Mutating a minibinder against a RelE/ParE family toxin

The target is a bacterial toxin of the RelE/ParE family, part of a type II toxin-antitoxin system. The site of interest combines an exposed beta strand with a neighbouring helical surface, where hydrophobic side chains lie among lysines and arginines.

Target sequence: MSYTIRIDKQAAKTLRDLDATMAKRIHARLKEITQNPYNPRISSKLAMAPTERRSRVGDWRIFYEVDESTSTIYVVALRPRGRAYREL

Starting minibinder, 63 residues: MSLKEAKEIIEEIKEKLGPSVKVSKEIENGKTYLVARAPFDEPDQEEPFIEYMEVWLPINPNQ

Predicted complex (target, then binder):
Amino acid sequence: MSYTIRIDKQAAKTLRDLDATMAKRIHARLKEITQNPYNPRISSKLAMAPTERRSRVGDWRIFYEVDESTSTIYVVALRPRGRAYREL
Amino acid sequence: MSLKEAKEIIEEIKEKLGPSVKVSKEIENGKTYLVARAPFDEPDQEEPFIEYMEVWLPINPNQ
């Protein structure tokens, strides 16, 4: 059974603002996530966020949650990797 | 957001990802959404099964 991947408003706005090359890379990763959202090669789970998973694409991270009852993956954010922390 | 704003977001995403996006209006839990369904691969006669990315943008029903 395959999952449906659903991009929320905030992630959609971020995707809109990416250059086309990065947007296509994120789109391709979302295909992989749809095929297996738990694949350890592409996905990790944070110890302090048990329902949230992450997938890194270059300088960006895809944050998503999986709802097994509906077979739906919710992409809740796209965030640049490490950029905000360096400027603190 | 307004319907116009949601359409603009979807059009910009289509420019980056390709033209096969289908758009519909959906109601979920009393809220109205503009929903874009973007296939990961272009459909053809050899590969008719398609996986999708869905973009759900909440819109005001009176705008």

Every structure and binding outcome here is a computed prediction, and none has been checked by experiment.

In the starting model, the binder's third strand pairs with the target's strand through backbone hydrogen bonds, while its first helix lies against the target's helical surface. Each trial makes one mutation in the working design, meaning the best design so far, and is compared with it.

Does Glu28Tyr impair binding to the target? Prediction: yes, severely. Glu28, on the binder's first strand, forms a salt bridge with target Arg6. With tyrosine there, no reliable bound arrangement emerges. A neutral aromatic ring cannot make that salt bridge, and its bulk may also be hard to accommodate.

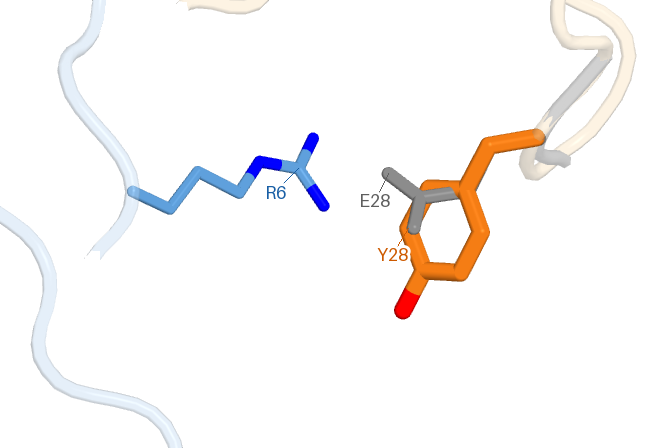
Glu28Tyr overlaid on the earlier pose beside target Arg6, with the old side chain gray, the new one orange and the target's residues blue. Here and below, any dashes link polar atoms that lie close in one sampled model; some don't hold up in repeat predictions, and the text doesn't count them.

Does Leu57Asn improve or worsen binding? Prediction: it worsens it greatly. Leu57, on the binder's third strand, rests against target Lys9, and the asparagine variant cannot be placed with confidence. Lysine has a long hydrocarbon stem, which probably suits leucine better than a small polar amide.

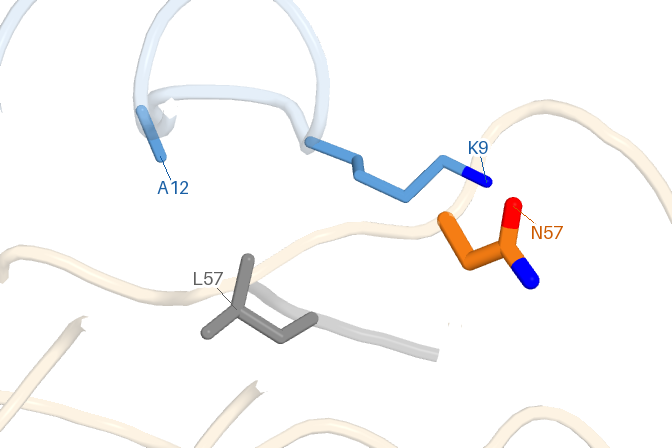
Leu57Asn overlaid on the earlier pose, with target Lys9 and Ala12.

Does Glu51Asp help or hurt binding? Prediction: neither. Glu51, also on the binder's third strand, only grazes target Ser2, Lys31 and Gln35. The shorter aspartate keeps the charge and forms a hydrogen bond to Ser2, apparently an even trade. The working design keeps glutamate.

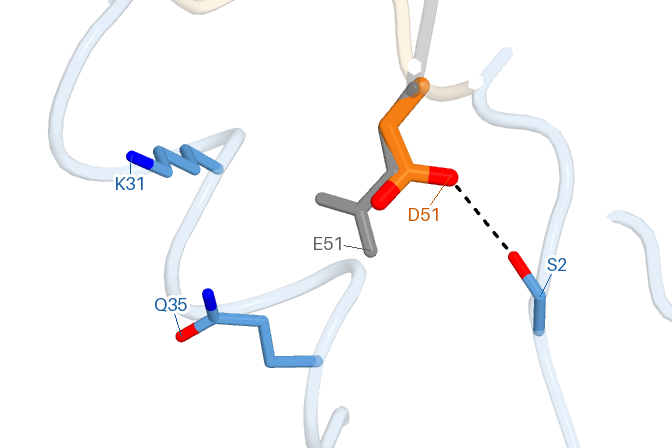
Glu51Asp with target Ser2, Lys31 and Gln35.

Is Lys16Tyr a gain or a loss for binding? Prediction: seemingly a large loss. From the binder's first helix, Lys16 hydrogen bonds to the backbone of target Arg16 and Leu18 and lies against target Ala20 and Ala23. The variant has no dependable pose. A rigid ring probably cannot reach those backbone groups as a flexible lysine does.

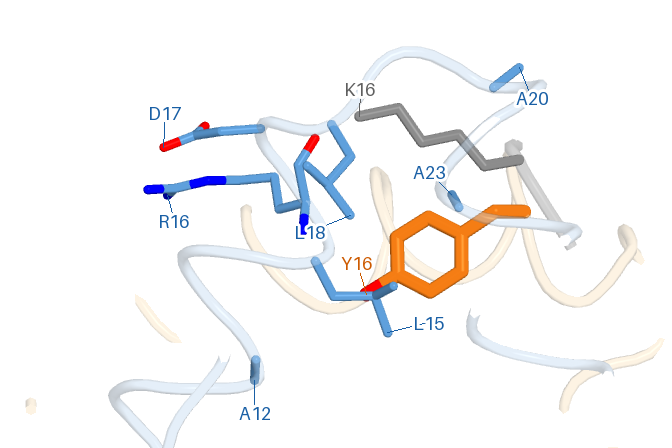
Lys16Tyr overlaid on the earlier pose, near target Arg16, Leu18, Ala20 and Ala23.

Does Lys16Arg gain or lose affinity compared with the working design? Prediction: it loses a great deal. Arginine retains the positive charge, yet this variant's placement is also uncertain. Charge alone thus seems insufficient, and the hydrogen bonds to the target backbone may depend on lysine's length and compact tip.

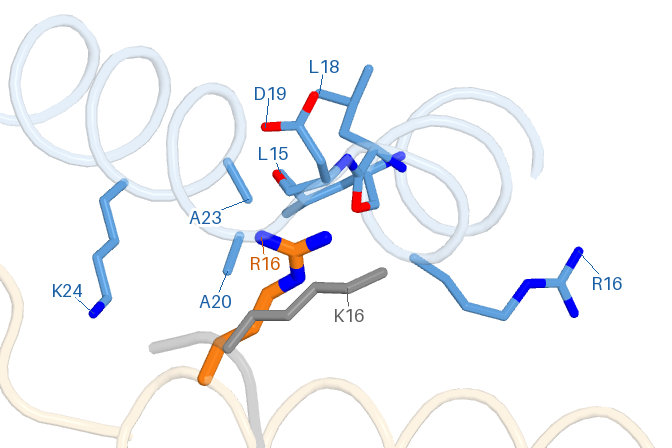
Lys16Arg overlaid on the earlier pose, near target Arg16, Leu18, Ala20 and Ala23.

Is the binder improved by Ile13Met? Prediction: it appears not, as binding worsens sharply. Ile13, on the binder's first helix, nestles against target Ala12, Leu15 and Arg16. Methionine is also hydrophobic but yields no convincing complex, which suggests that isoleucine's compact, branched shape matters.

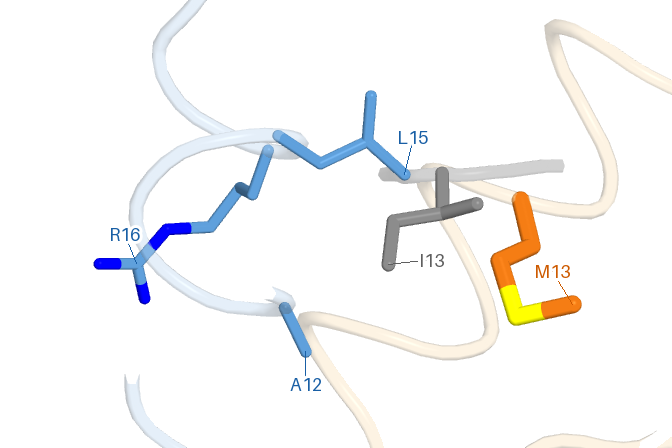
Ile13Met overlaid on the earlier pose, with target Ala12, Leu15 and Arg16.

Does Ile9Val impair binding? Prediction: yes, greatly. Ile9, a turn earlier on the same binder helix, leans on target Lys13 and Arg16. Valine is just one carbon smaller and may fall short of their hydrocarbon stems, although the variant's pose is too uncertain to show this.

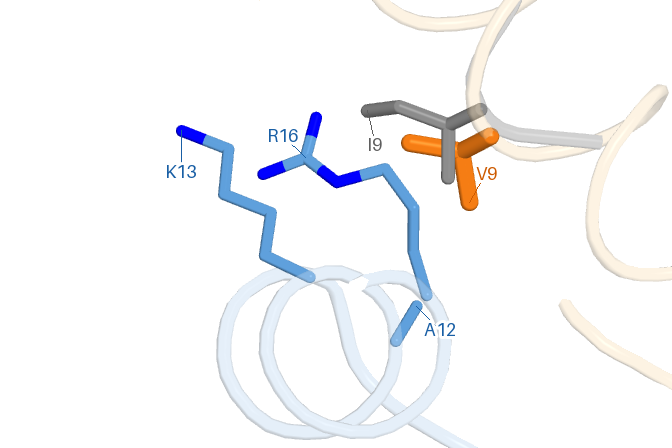
Ile9Val overlaid on the earlier pose, with target Ala12, Lys13 and Arg16.

Does Pro19Ser improve or worsen binding? Prediction: it improves it. This position lies in the loop after the binder's first helix, and neither residue makes lasting contact with the target, so contacts do not explain the gain. Removing proline's ring may let the loop settle more comfortably. Ser19 joins the working design.

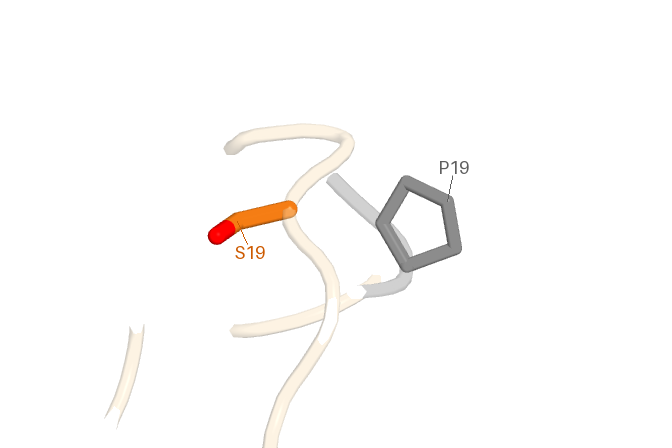
Pro19Ser, with no target residue near enough to be drawn.

Does Asp41Trp help or hurt binding? Prediction: it hurts. Asp41, in a binder loop, forms a salt bridge with target Lys31, whereas tryptophan only brushes that lysine. The large ring apparently adds too little packing to repay the lost charge pair, and aspartate stays.

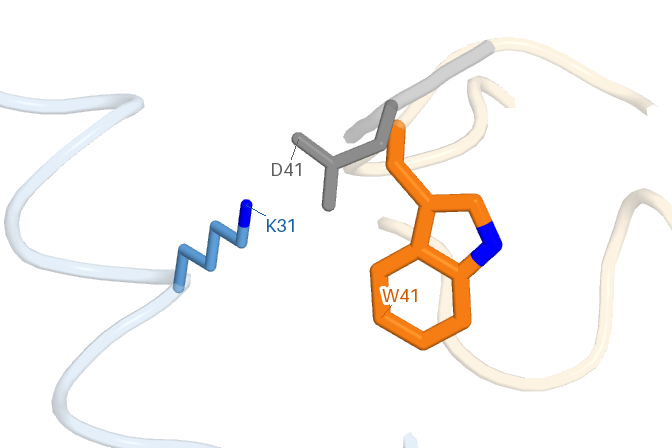
Asp41Trp with target Lys31.

Is Ile13Gln a gain or a loss for binding? Prediction: seemingly a heavy loss. Where isoleucine fits against target Ala12, Leu15 and Arg16, glutamine leaves the binder without a trustworthy placement. Like methionine, it is longer and more flexible than isoleucine, and its polar end probably suits this patch poorly.

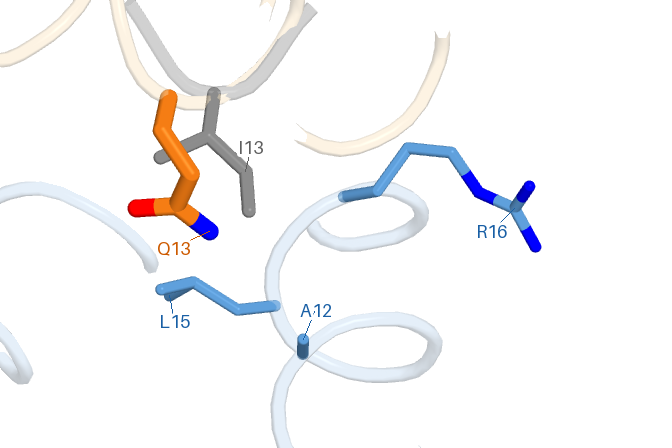
Ile13Gln overlaid on the earlier pose, with target Ala12, Leu15 and Arg16.

Does Glu28Lys gain or lose affinity relative to the working design? Prediction: it loses affinity. The salt bridge from this position to target Arg6 gives way to neighbouring positive charges, which should repel. Binder Glu54 picks up a salt bridge with Arg6, but that seems not to compensate fully. Together with the tyrosine result, this argues for an acid at binder position 28.

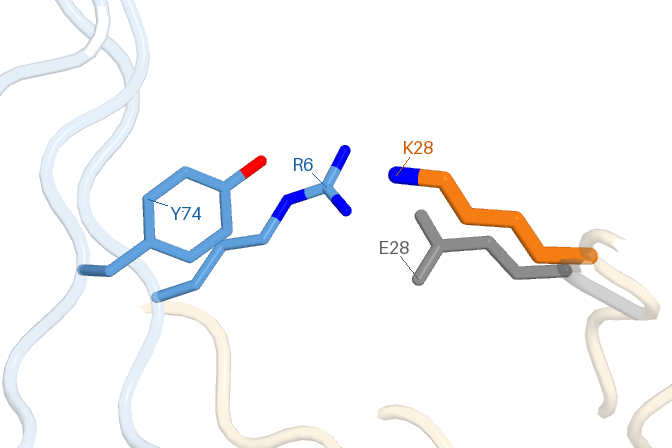
Glu28Lys with target Arg6 and Tyr74.

Is the binder improved by Ala38Ile? Prediction: it appears so. Ala38, on the binder's second strand, has no consistent contact with the target, while isoleucine just reaches target His27. The backbone of binder Pro39 also gains a hydrogen bond to that histidine, so the larger side chain may help by positioning the adjacent backbone. Ile38 is carried forward alongside Ser19.

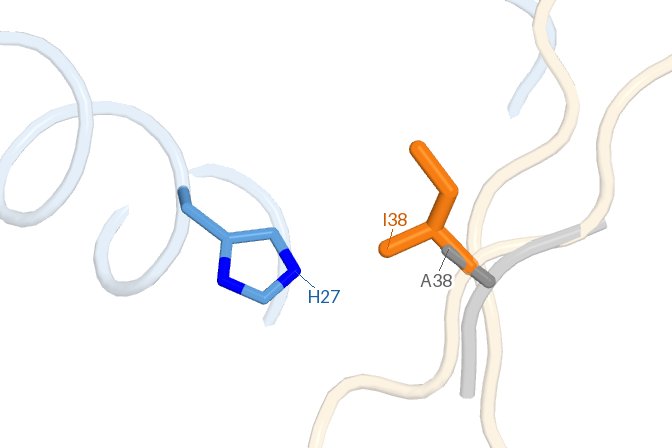
Ala38Ile with target His27.

Does Leu17Phe impair binding? Prediction: yes, severely. Leu17, on the binder's first helix, sits against target Ala23, Lys24 and His27. Phenylalanine keeps those partners and adds target Leu15, and binder Met53 gains contact with target Ile5. However, binder Ile13 loses target Ala12 and Leu15, and binder Lys16 loses target Ala20. The ring seems to make room for itself at its neighbours' expense.

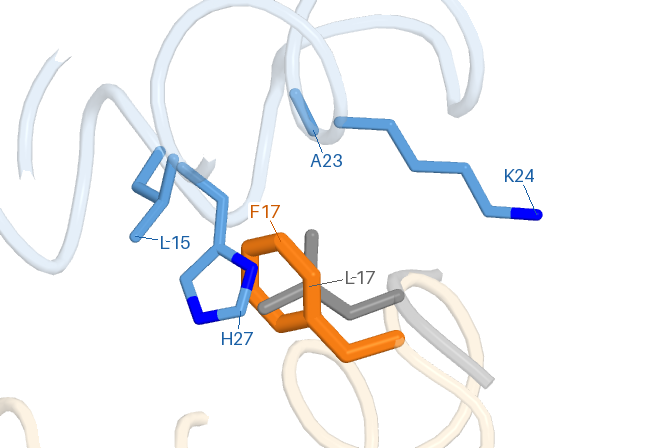
Leu17Phe with target Leu15, Ala23, Lys24 and His27.

Does Phe40Leu improve or worsen binding? Prediction: it worsens it. From a binder loop, Phe40 covers target Ile5, His27, Leu30 and Lys31. Leucine keeps Leu30 and Lys31 and reaches target Thr34, but gives up Ile5 and His27. Binder Asp41 gains packing against Lys31, and binder Glu51 a hydrogen bond to target Ser2, yet these apparently cannot replace the broad aromatic face.

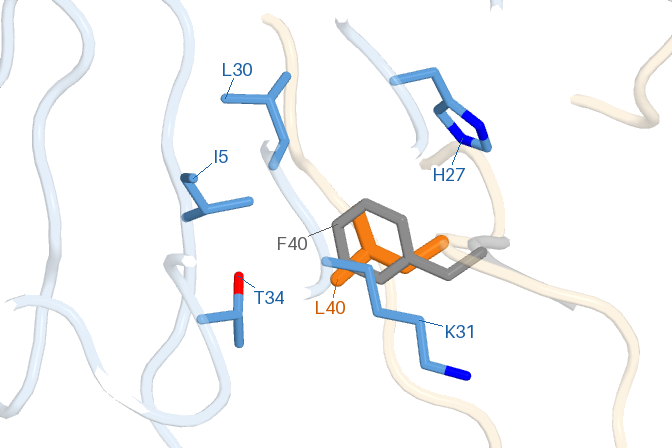
Phe40Leu with target Ile5, His27, Leu30, Lys31 and Thr34.

Does Ile13Trp help or hurt binding? Prediction: it hurts a great deal. Tryptophan still touches target Ala12 and Leu15, adds target Ile7 and hydrogen bonds to the Ala12 backbone. It loses target Arg16, however, and the hydrogen bond between binder Pro39 and target His27 disappears. Its bulk may shift the binder, again pointing to a space shaped for isoleucine.

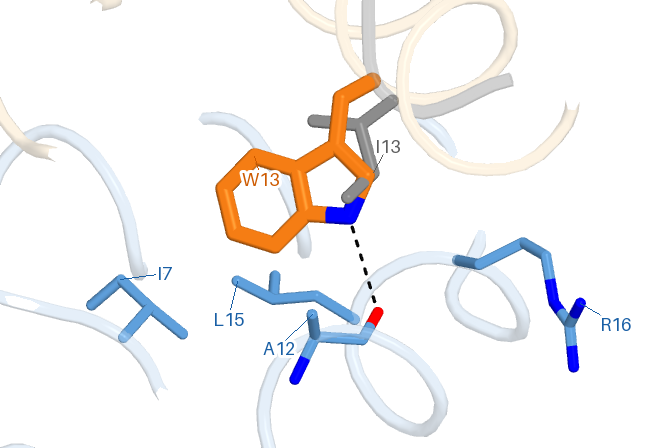
Ile13Trp with target Ile7, Ala12, Leu15 and Arg16.

Is Pro48Glu a gain or a loss for binding? Prediction: seemingly a wash. Neither proline nor glutamate in this binder loop engages the target consistently, so the new charge probably has no partner there. The mutation is not kept.

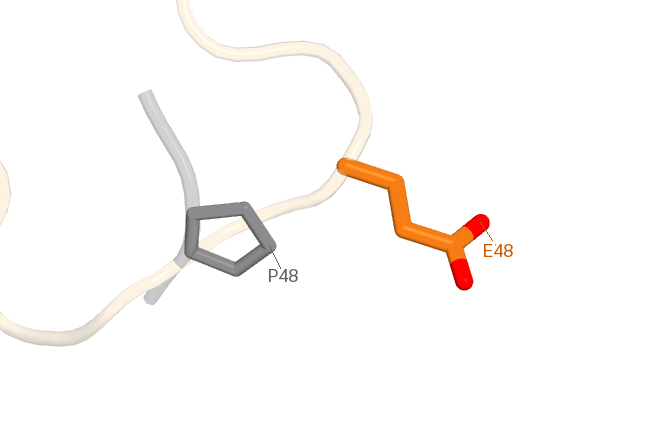
Pro48Glu with the old binder overlaid on the new pose and no target residue near enough to be drawn.

The best design overall carries Pro19Ser and Ala38Ile. It is predicted to bind far better than the starting design, and its interface is modelled with confidence.

Final sequence: MSLKEAKEIIEEIKEKLGSSVKVSKEIENGKTYLVARIPFDEPDQEEPFIEYMEVWLPINPNQ

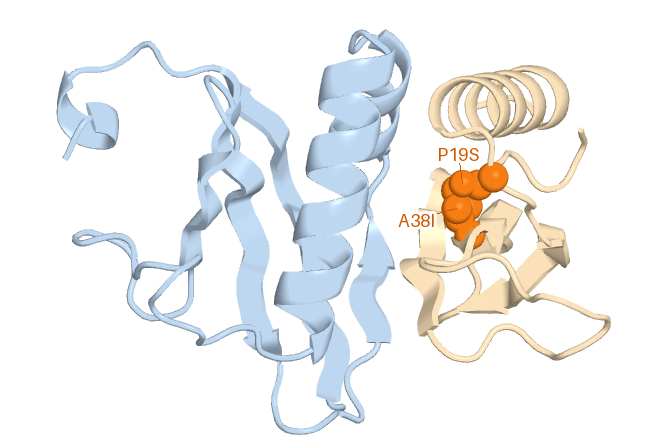
The whole final complex, with the target pale blue, the binder pale orange and the side chains from Pro19Ser and Ala38Ile as orange spheres.

For this target, the predictions favor a binder that pairs a strand with the target's strand and fits a helix closely alongside. The backbones of binder Glu54 and Trp56 make that pairing along target Ile5 and Ile7, supported by hydrophobic Met53, Val55 and Leu57. On the binder's helix, the preferred side chains are isoleucine at 9 and 13, leucine at 17, and lysine at 16 to reach the target backbone. Elsewhere on the binder, the models favor an aromatic ring at 40 and acids at 28 and 41, facing target Arg6 and Lys31 respectively.

The predictions argue against resizing the helix side chains, putting polar amides at binder positions 13 or 57, and removing or reversing those acidic charges. Even conservative swaps can be costly at the main contacts. What they reward lies at the margins of the binder's interface: serine in place of proline at loop position 19, and a larger, branched hydrophobic side chain at 38, beside target His27.